# Designing an antibody Fv against an EfeO-type cupredoxin-like protein

The target is an EfeO-type cupredoxin-like domain-containing protein from Myxococcia.

Target sequence: MRTTNGSRTRARSALALVALIAAAVGCHGPMHGGHHGFTSDTGTIQVVTTEIGGKNVFIPSTIVVTSGHPVKLSIFNTTDVPHGFAIPALNVAEVLPAKAEHEIELPALEGHQVLQIKCHLHEKHRTATLVVLPAREGH

Starting VH and VL, each numbered sequentially: VH: EVKLEESGGGLVQPGRSMKLSCVASGFDFSTGTVNWVRQSPEKGLEWIAQIYKKSRNYETYYSDSVKGRFTISRDDSKSSVYLQMKNLRSEDMGIYYCTWKRFSKVNWGQGTSVTVSS VL: DVVMTQTPLSLPVSLGDQASISCRSSQSLNPRYGPYKVHWYLQKPGQSPKLLIHRNSIRLSGVPDRFSGSGSGTDFTLKISRVEAEDLGVYFCSQEYFGRSTFGGGTKLELK

Structure prediction before any mutation:
Amino acid sequence: MRTTNGSRTRARSALALVALIAAAVGCHGPMHGGHHGFTSDTGTIQVVTTEIGGKNVFIPSTIVVTSGHPVKLSIFNTTDVPHGFAIPALNVAEVLPAKAEHEIELPALEGHQVLQIKCHLHEKHRTATLVVLPAREGH
Amino acid sequence: EVKLEESGGGLVQPGRSMKLSCVASGFDFSTGTVNWVRQSPEKGLEWIAQIYKKSRNYETYYSDSVKGRFTISRDDSKSSVYLQMKNLRSEDMGIYYCTWKRFSKVNWGQGTSVTVSS
Amino acid sequence: DVVMTQTPLSLPVSLGDQASISCRSSQSLNPRYGPYKVHWYLQKPGQSPKLLIHRNSIRLSGVPDRFSGSGSGTDFTLKISRVEAEDLGVYFCSQEYFGRSTFGGGTKLELK
């Protein structure tokens, strides 16, 4: 997993991360007993927390999921300090170690919700939004 | 078939050393966190050590009962985890399980027996 | 380390009974928005433990809905609404905090 140092001009690092995420989600052929990348239970949503222009942000800032299944998140903290990942409405708070991935599983959620995601370690960290839609075709 | 298979247990004298191994098959071992857990009649289940995956910098943790005597390590190219046990004591006796976890997926081995006896 | 105290040690039941197993931690497991990283396992004779409930309340795939987990702070409960023969065995709770884990002492669910 390659990370950027928060530089806004490191497009090749961002492209490498996106390519790695796509490969991990299931562009691969299956392994015996392993994951196939197209079921709702095997999809892992990739999130990054990073610093852009002096501000701490989550990327993407809007995370869209479908209801009815546990939500699996992979959150990579590109910064050199710990950050928080909290969803107060769900009583979720996780510490994201510096320069490392942290995986979080949320329980199955009811649809038609819009929930705030915040850093509970840094009050000025920009927030993000978790949108829970009812199940749709292909999800 | 998803499988974790422990080996390396047996009879050992107090004060001696032993190394346990655990080999995974049927799943991507490198994507999860690995633990050693032991079970004895006196203490029940007891967590021993944890090693994180590469994306968490292979960070390790130990229970206080073994810290300084035991070392956990992993080799993802061999889908294997190890427990090096030094200065064994009678209270270290039991069945040792390796476990693998990612999200809500948890795999347990069948265990390897460690007997510490003079 | 956090101590997990399980009660009862033995729980005799008849098939069809409701069963309730308690696990209490020596420290609050609930920081401000905190995760309830309490897990429940069943160990049948001659087998390794099998995870039933992840993170307090999430049933694993294949675990019947008669199993439910709940709790907060220091007090956590596993409930079985209607005990079946396949549910007999020893139940363990565990907690997980910053890479360290501890287990409860176990509760044997057995026929009267």
């Amino acid at each position: 997993m390659r990370t950027t140092n928060g530089s806004r001009t490191r497009a090749r690092s961002a492209l490498a991360l996106v390519a790695l995420i796509a490969a991990a989600v299931g562009c691969h052929g299956p392994m015996h007993g392993g994951h196939h990348g197209f079921t709702s239970d095997t999809g892992t949503i990739q999130v990054v927390t990073t610093e852009i222009g002096g501000k701490n942000v989550f990327i993407p800032s809007t995370i869209v999921v479908t209801s009815g299944h546990p939500v699996k998140l992979s959150i990579f903290n590109t910064t050199d300090v710990p950050h928080g990942f909290a969803i107060p409405a769900l009583n979720v708070a996780e510490v994201l170690p510096a320069k490392a991935e942290h995986e979080i599983e949320l329980p199955a959620l009811e649809g038609h919700q819009v929930l705030q995601i915040k850093c509970h370690l840094h009050e000025k960290h920009r927030t993000a939004t978790l949108v829970v839609l009812p199940a749709r075709e292909g999800h | 078939e998803v499988k974790l298979e422990e080996s390396g247990g047996g009879l050992v004298q107090p004060g001696r050393s032993m190394k346990l191994s655990c080999v995974a098959s049927g799943f991507d071992f490198s994507t999860g966190t690995v633990n050693w857990v032991r079970q004895s009649p006196e203490k029940g289940l007891e967590w021993i050590a944890q090693i994180y995956k590469k994306s968490r910098n292979y960070e390790t943790y130990y229970s206080d009962s073994v810290k300084g005597r035991f070392t956990i390590s992993r080799d993802d190219s061999k889908s294997s985890v190890y427990l090096q046990m030094k200065n064994l004591r009678s209270e270290d006796m039991g069945i040792y399980y390796c476990t693998w976890k990612r999200f809500s997926k948890v795999n347990w081995g069948q265990g390897t027996s460690v007997t510490v006896s003079s | 380390d956090v101590v997990m105290t399980q009660t009862p040690l033995s729980l005799p039941v008849s098939l069809g009974d409701q069963a309730s197993i308690s696990c209490r931690s020596s420290q609050s497991l609930n920081p401000r928005y905190g995760p309830y990283k309490v897990h429940w396992y069943l160990q049948k004779p001659g087998q390794s433990p099998k995870l039933l409930i992840h993170r307090n309340s999430i049933r694993l795939s294949g675990v019947p809905d008669r199993f439910s987990g709940s709790g907060s702070g220091t007090d956590f409960t596993l409930k079985i609404s209607r005990v079946e023969a396949e549910d007999l065995g020893v139940y363990f709770c565990s907690q997980e905090y910053f890479g360290r884990s501890t287990f409860g002492g176990g509760t044997k669910l057995e026929l009267k």

All structures and effects on binding described here come from computed models of the complex, not from measurements.

## The heavy-chain loops and light-chain flank

Problem: How do VH R56H and VH S104D affect the starting design?

Solution: The pair ranks far worse. In CDR-H2, VH Arg56 rests against target Pro97 and Glu101 and hydrogen-bonds to His102, while VH Ser104 in CDR-H3 hydrogen-bonds to target Glu105. The variant cannot be placed reliably. Histidine may lack arginine's reach, and aspartate may repel the glutamate. The start remains the working design.

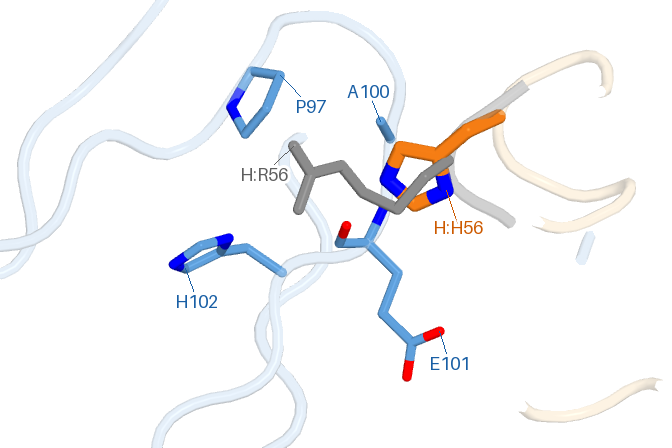
VH R56H overlaid on the earlier pose, with the old side chain gray, the new one orange, and target Pro97, Glu101 and His102 blue. Only one of the repeated predictions is pictured each time, with dashes for its possible hydrogen bonds; the text counts only contacts that most of the models share.

Problem: What happens with VL R32K and VL I58N?

Solution: This design is predicted to bind better. The pose shifts, and VL Lys32 in CDR-L1 makes a backbone hydrogen bond to target His120, where arginine had no stable contact. In CDR-L2, VL Asn58 lies against target Pro107, as isoleucine did. The new bond may help, though neither change is tested alone. Both enter the working design.

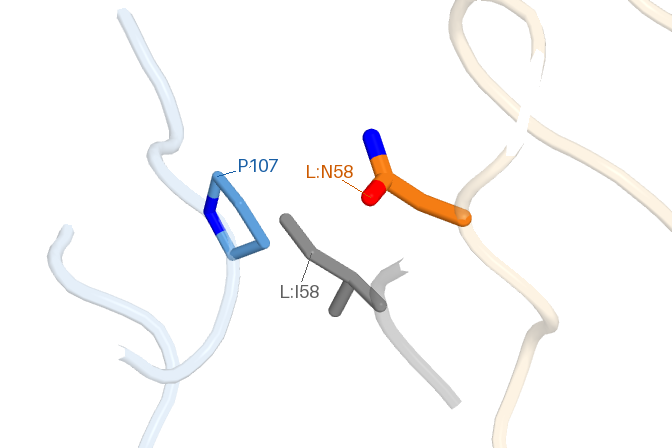
VL I58N beside target Pro107.

Problem: Where do VH F103Y and VL K32R place the design?

Solution: It ranks far lower. VH Phe103 nestles against target Lys72, Glu103, Ile104 and Glu105, and VL Lys32 bonds to target His120, but the variant has no dependable pose. Since the starting design docks with VL Arg32, suspicion falls on tyrosine, whose extra hydroxyl may not fit. Neither change is kept.

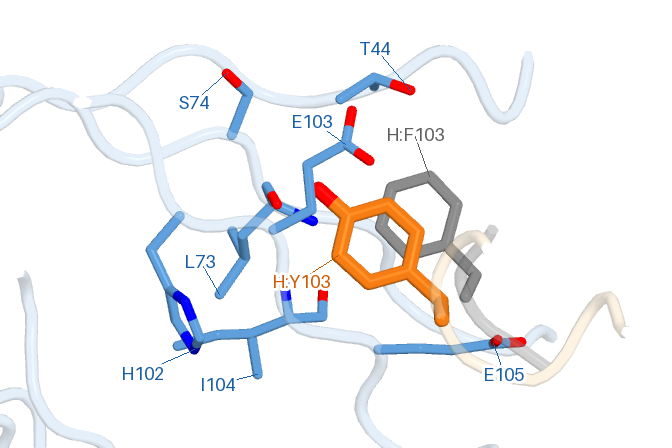
VH F103Y on the earlier pose, near target Thr44, Glu103, Ile104 and Glu105.

Problem: What follows from VH S104G with VL G34Y?

Solution: Predicted binding is far worse, so both are dropped. VH Ser104 hydrogen-bonds to target Glu105, and VL Gly34 just brushes target Ala93. With the changes, the binder's position becomes uncertain. Glycine removes a hydroxyl and may loosen CDR-H3, while tyrosine may crowd CDR-L1.

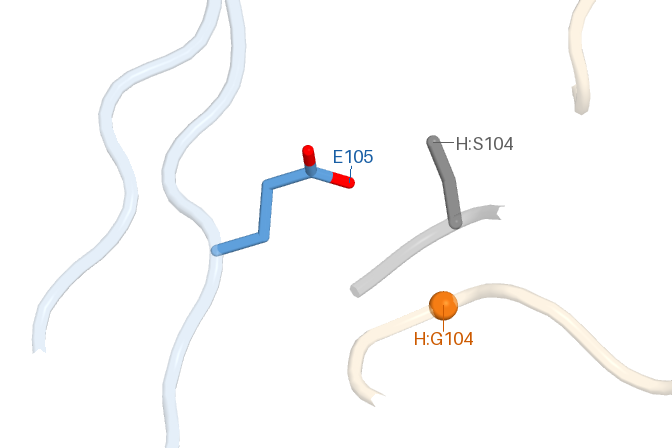
VH S104G beside target Glu105.

Problem: How does a design with VH S55D and VL R55N fare?

Solution: It ranks far below the working design and is set aside. VH Ser55 holds target Glu101 through close packing and hydrogen bonds, including a backbone-to-backbone bond. VL Arg55 in CDR-L2 forms a salt bridge with target Glu94. No trustworthy pose emerges, plausibly because adding a negative charge and removing a positive one both suit this acidic surface poorly.

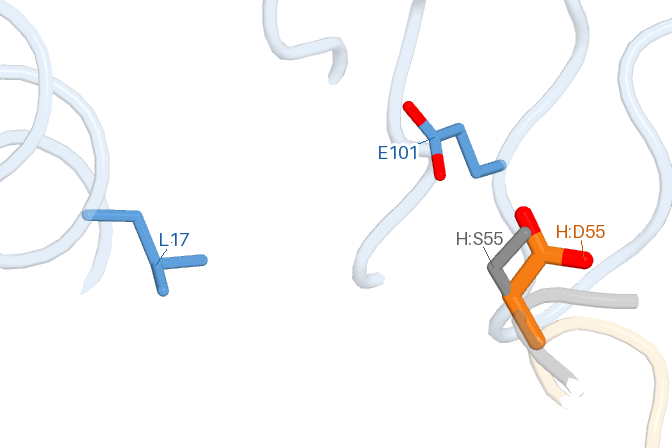
VH S55D with target Leu17 and Glu101.

## Aromatic side chains in CDR-L1, CDR-L3 and CDR-H3

Problem: What is the effect of VL Y33F and VL F98L?

Solution: The design ranks worse. VL Tyr33 only grazes target Val95 and His120, whereas phenylalanine settles against target Ala93 and His120 in a shifted pose. VL position 98, in CDR-L3, has no persistent contact before or after. These contacts do not explain the decline, and the working design stays as it is.

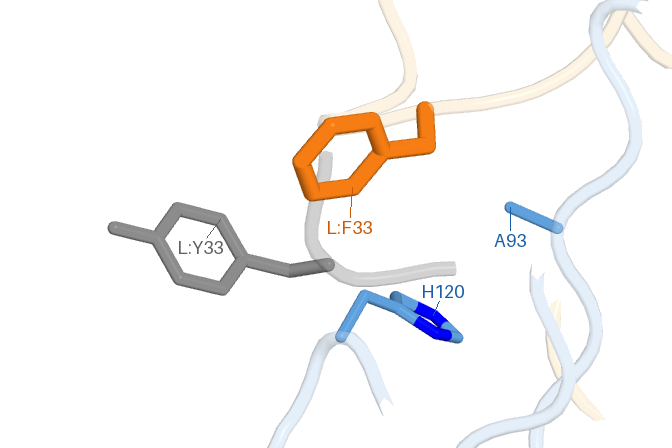
VL Y33F near target Ala93 and His120, with the old binder overlaid on the new pose.

Problem: What do VH K53H and VH F103D do together?

Solution: The variant is predicted to bind far worse and is discarded. VH Lys53 in CDR-H2 forms salt bridges with target Glu101 and Glu103, and VH Phe103 covers the same strand through Glu105. Afterwards the docking is unresolved. Histidine, shorter and mostly neutral, probably cannot keep those bridges, and aspartate would put a negative charge among glutamates.

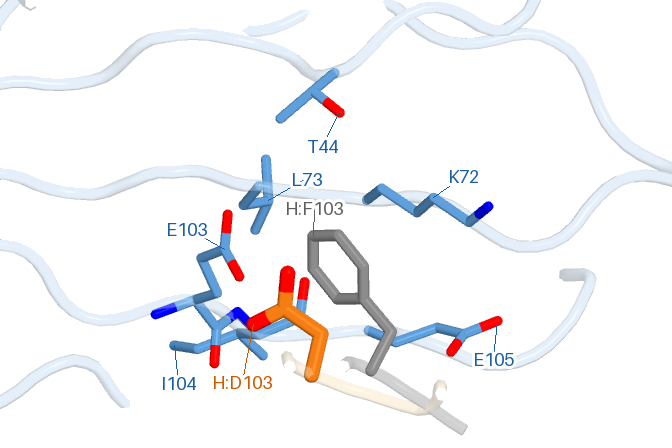
VH F103D on the earlier pose, among target Lys72, Glu103, Ile104 and Glu105.

## Around CDR-H2 and target Glu101

Problem: How do VH T31V and VH N57A compare with the working design?

Solution: The pair ranks lower and is not kept. VH position 31 in CDR-H1 skims target Glu103 either way, while alanine loses the faint contact of VH Asn57 with target Lys99 and Ala100. The effects spread: VH Ser55 loses its backbone bond with target Glu101, and VH Arg56 leaves target Pro97 and His102. New packing, of VH Arg56 on target Ala100 and VL Phe98 on target Pro97, apparently does not compensate. Peripheral residues may thus help position their neighbours.

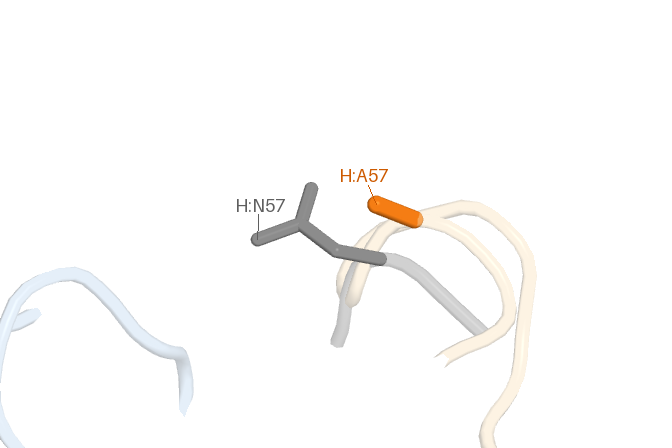
VH N57A with the old binder overlaid on the new pose, and no target residue near enough to draw.

Problem: What comes of pairing VH R56I with VH S104G?

Solution: This combination ranks far worse, and neither change stays. In the working design, VH Arg56 lies along target Pro97 and Glu101 and hydrogen-bonds to His102 and the Glu101 backbone, while VH Ser104 bonds to target Glu105. Neither replacement offers side-chain hydrogen bonds, which may be why no clear pose is found.

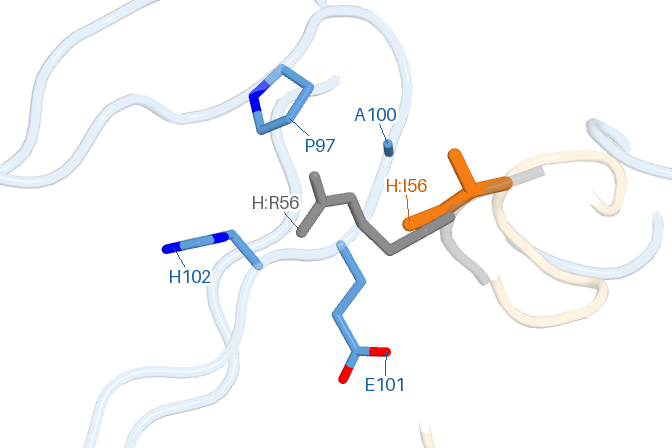
VH R56I on the earlier pose, facing target Pro97, Glu101 and His102.

Problem: What if the changes are VH K54L and VH S55F?

Solution: Binding is predicted to be far worse, so the working design stands. VH Lys54 has no lasting target contact, but VH Ser55 sits closely against target Glu101. The variant's placement is unreliable. A phenyl ring may force the paired backbones apart, and losing lysine may weaken attraction to the acidic strand.

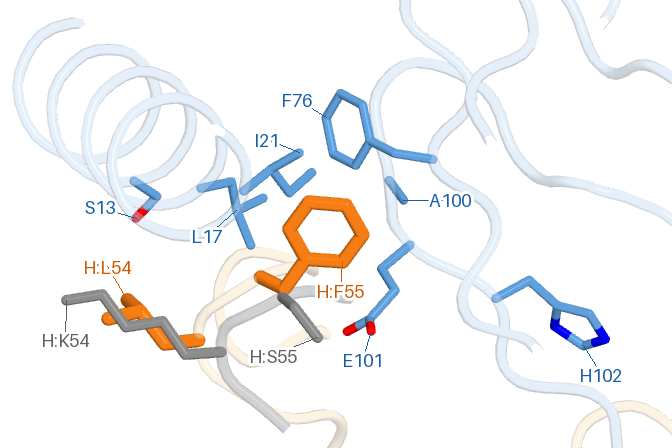
VH S55F and K54L on the earlier pose, near target Leu17, Ala100, Glu101 and His102.

## The target's acidic strands and the surrounding loops

Problem: How does VH F103L perform alongside VL Y33Q?

Solution: The design ranks far lower and is dropped. VH Phe103 spreads over target Lys72 and Glu103 to Glu105, while VL Tyr33 lightly meets target Val95 and His120. Without the two rings, the model finds no convincing arrangement. Leucine is hydrophobic but may lack the flat face needed here, although the glutamine could also contribute.

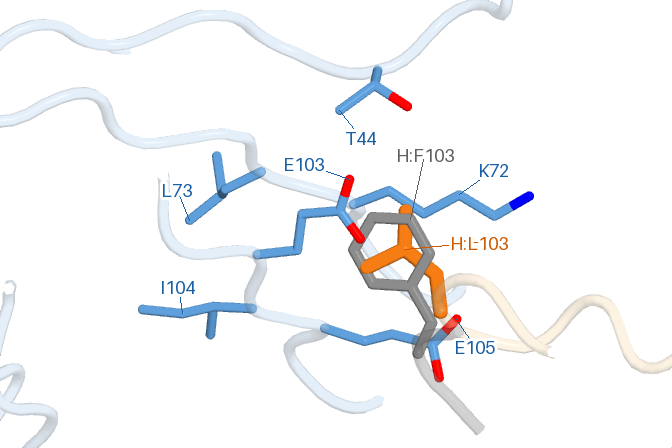
VH F103L with target Lys72, Glu103, Ile104 and Glu105.

Problem: What results from VH F103G and VL R55H?

Solution: The variant ranks far worse, and both changes are left behind. Glycine removes the ring that lies on target Lys72 and Glu103 to Glu105, and histidine is unlikely to preserve the salt bridge from VL Arg55 to target Glu94. Either loss could explain why the pose is uncertain.

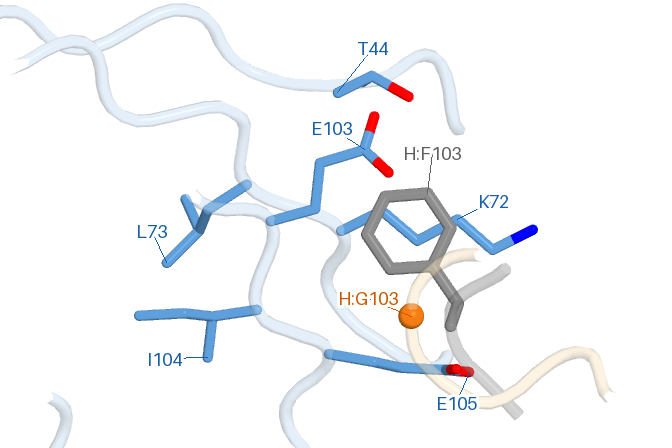
VH F103G on the earlier pose, beside target Lys72, Glu103, Ile104 and Glu105.

Problem: Where does a design with VH K53Y and VL R55K rank?

Solution: It ranks far lower and is not adopted. The original residues form salt bridges, VH Lys53 with target Glu101 and Glu103, and VL Arg55 with target Glu94. The variant yields no reliable complex. Tyrosine's lack of charge is a likely cause, but lysine, though positive, may also fail to match arginine's reach and geometry.

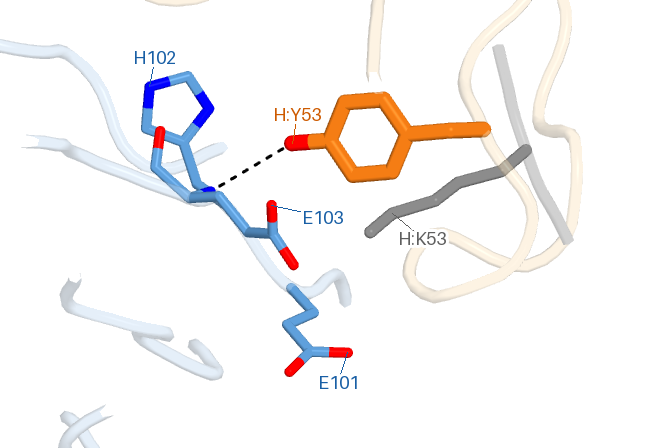
VH K53Y near target Glu101, His102 and Glu103.

Problem: What difference do VH S55T and VL L29Y make?

Solution: The design ranks higher. VH Thr55 retains a hydroxyl and keeps serine's packing and hydrogen bonds with target Glu101. VL Tyr29 just reaches target Asn91, where leucine had no stable contact.

Elsewhere, VL Lys32 gains packing against target Val95, VL Pro35 meets target Asn91, and VL Arg55 bonds to the target Glu105 backbone. VH Ser104 keeps only its backbone bond to that glutamate. The gains suggest a better-seated light chain, but cannot be assigned to either change alone. Both join the working design.

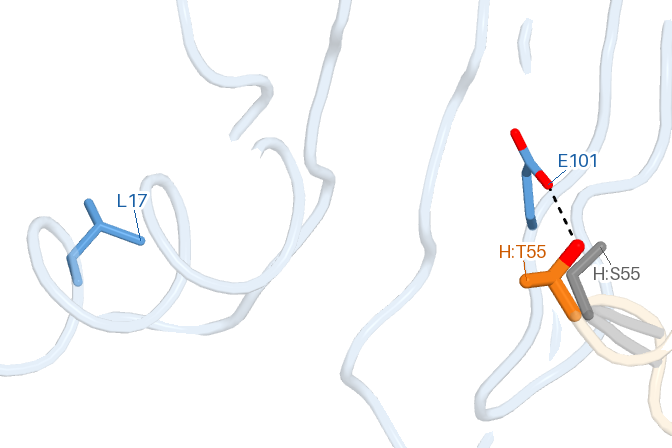
VH S55T with target Leu17 and Glu101.

Problem: How does the design respond to VH N57L and VL R55Y?

Solution: It is predicted to bind far worse, so neither is kept. VH Asn57 now hydrogen-bonds to the target Lys99 backbone, whereas leucine makes no consistent contact. VL Tyr55 loses arginine's bond to the target Glu105 backbone and only brushes target Asn91, Val92 and Glu94. VL Lys32 also lets go of target Val95 and His120. The original polar side chains may steady both sides of the interface.

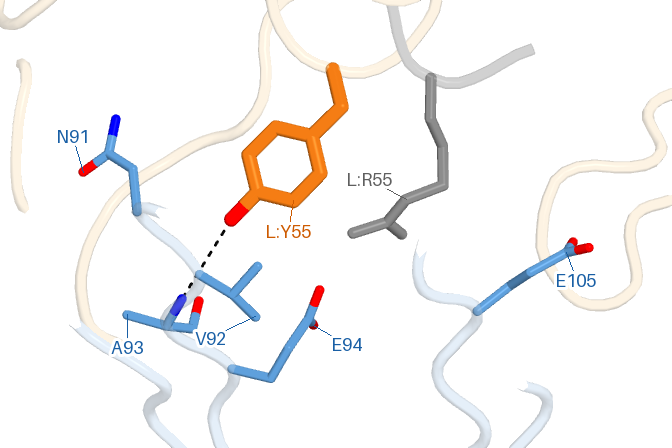
VL R55Y near target Asn91, Val92, Glu94 and Glu105.

## The whole interface

The best design carries VH S55T with VL L29Y, R32K and I58N. It ranks far better than the start, and its interface is predicted with confidence.

Final sequence: VH: EVKLEESGGGLVQPGRSMKLSCVASGFDFSTGTVNWVRQSPEKGLEWIAQIYKKTRNYETYYSDSVKGRFTISRDDSKSSVYLQMKNLRSEDMGIYYCTWKRFSKVNWGQGTSVTVSS VL: DVVMTQTPLSLPVSLGDQASISCRSSQSYNPKYGPYKVHWYLQKPGQSPKLLIHRNSNRLSGVPDRFSGSGSGTDFTLKISRVEAEDLGVYFCSQEYFGRSTFGGGTKLELK

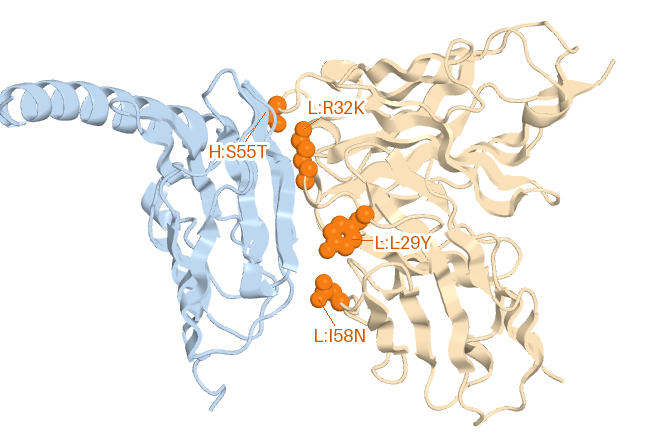
The final complex, with the target pale blue, the binder pale orange and side chains that differ from the start as orange spheres.

The predictions favor positive side chains facing the target's glutamates: VH Lys53 at Glu101 and Glu103, VH Arg102 at Glu103, and VL Lys37 at Glu94. Along the target strand from Glu101 to Glu105, they favor phenylalanine at VH 103, a small hydroxyl-bearing residue at VH 55 and serine at VH 104. VH Arg56, VH Asn57 and VL Arg55 supply hydrogen bonds to the target backbone.

The light-chain flank appears more adaptable, with VL Lys32 reaching target Val95, His120 and Leu121 in the best design. Because every change comes in a pair, single-position preferences remain inferences. With that limit, the predictions argue against replacing VH Phe103 or VL Arg55, removing the positive charges and hydrogen-bond donors of CDR-H2, putting glycine in CDR-H3, or bringing aspartate up to the acidic strand.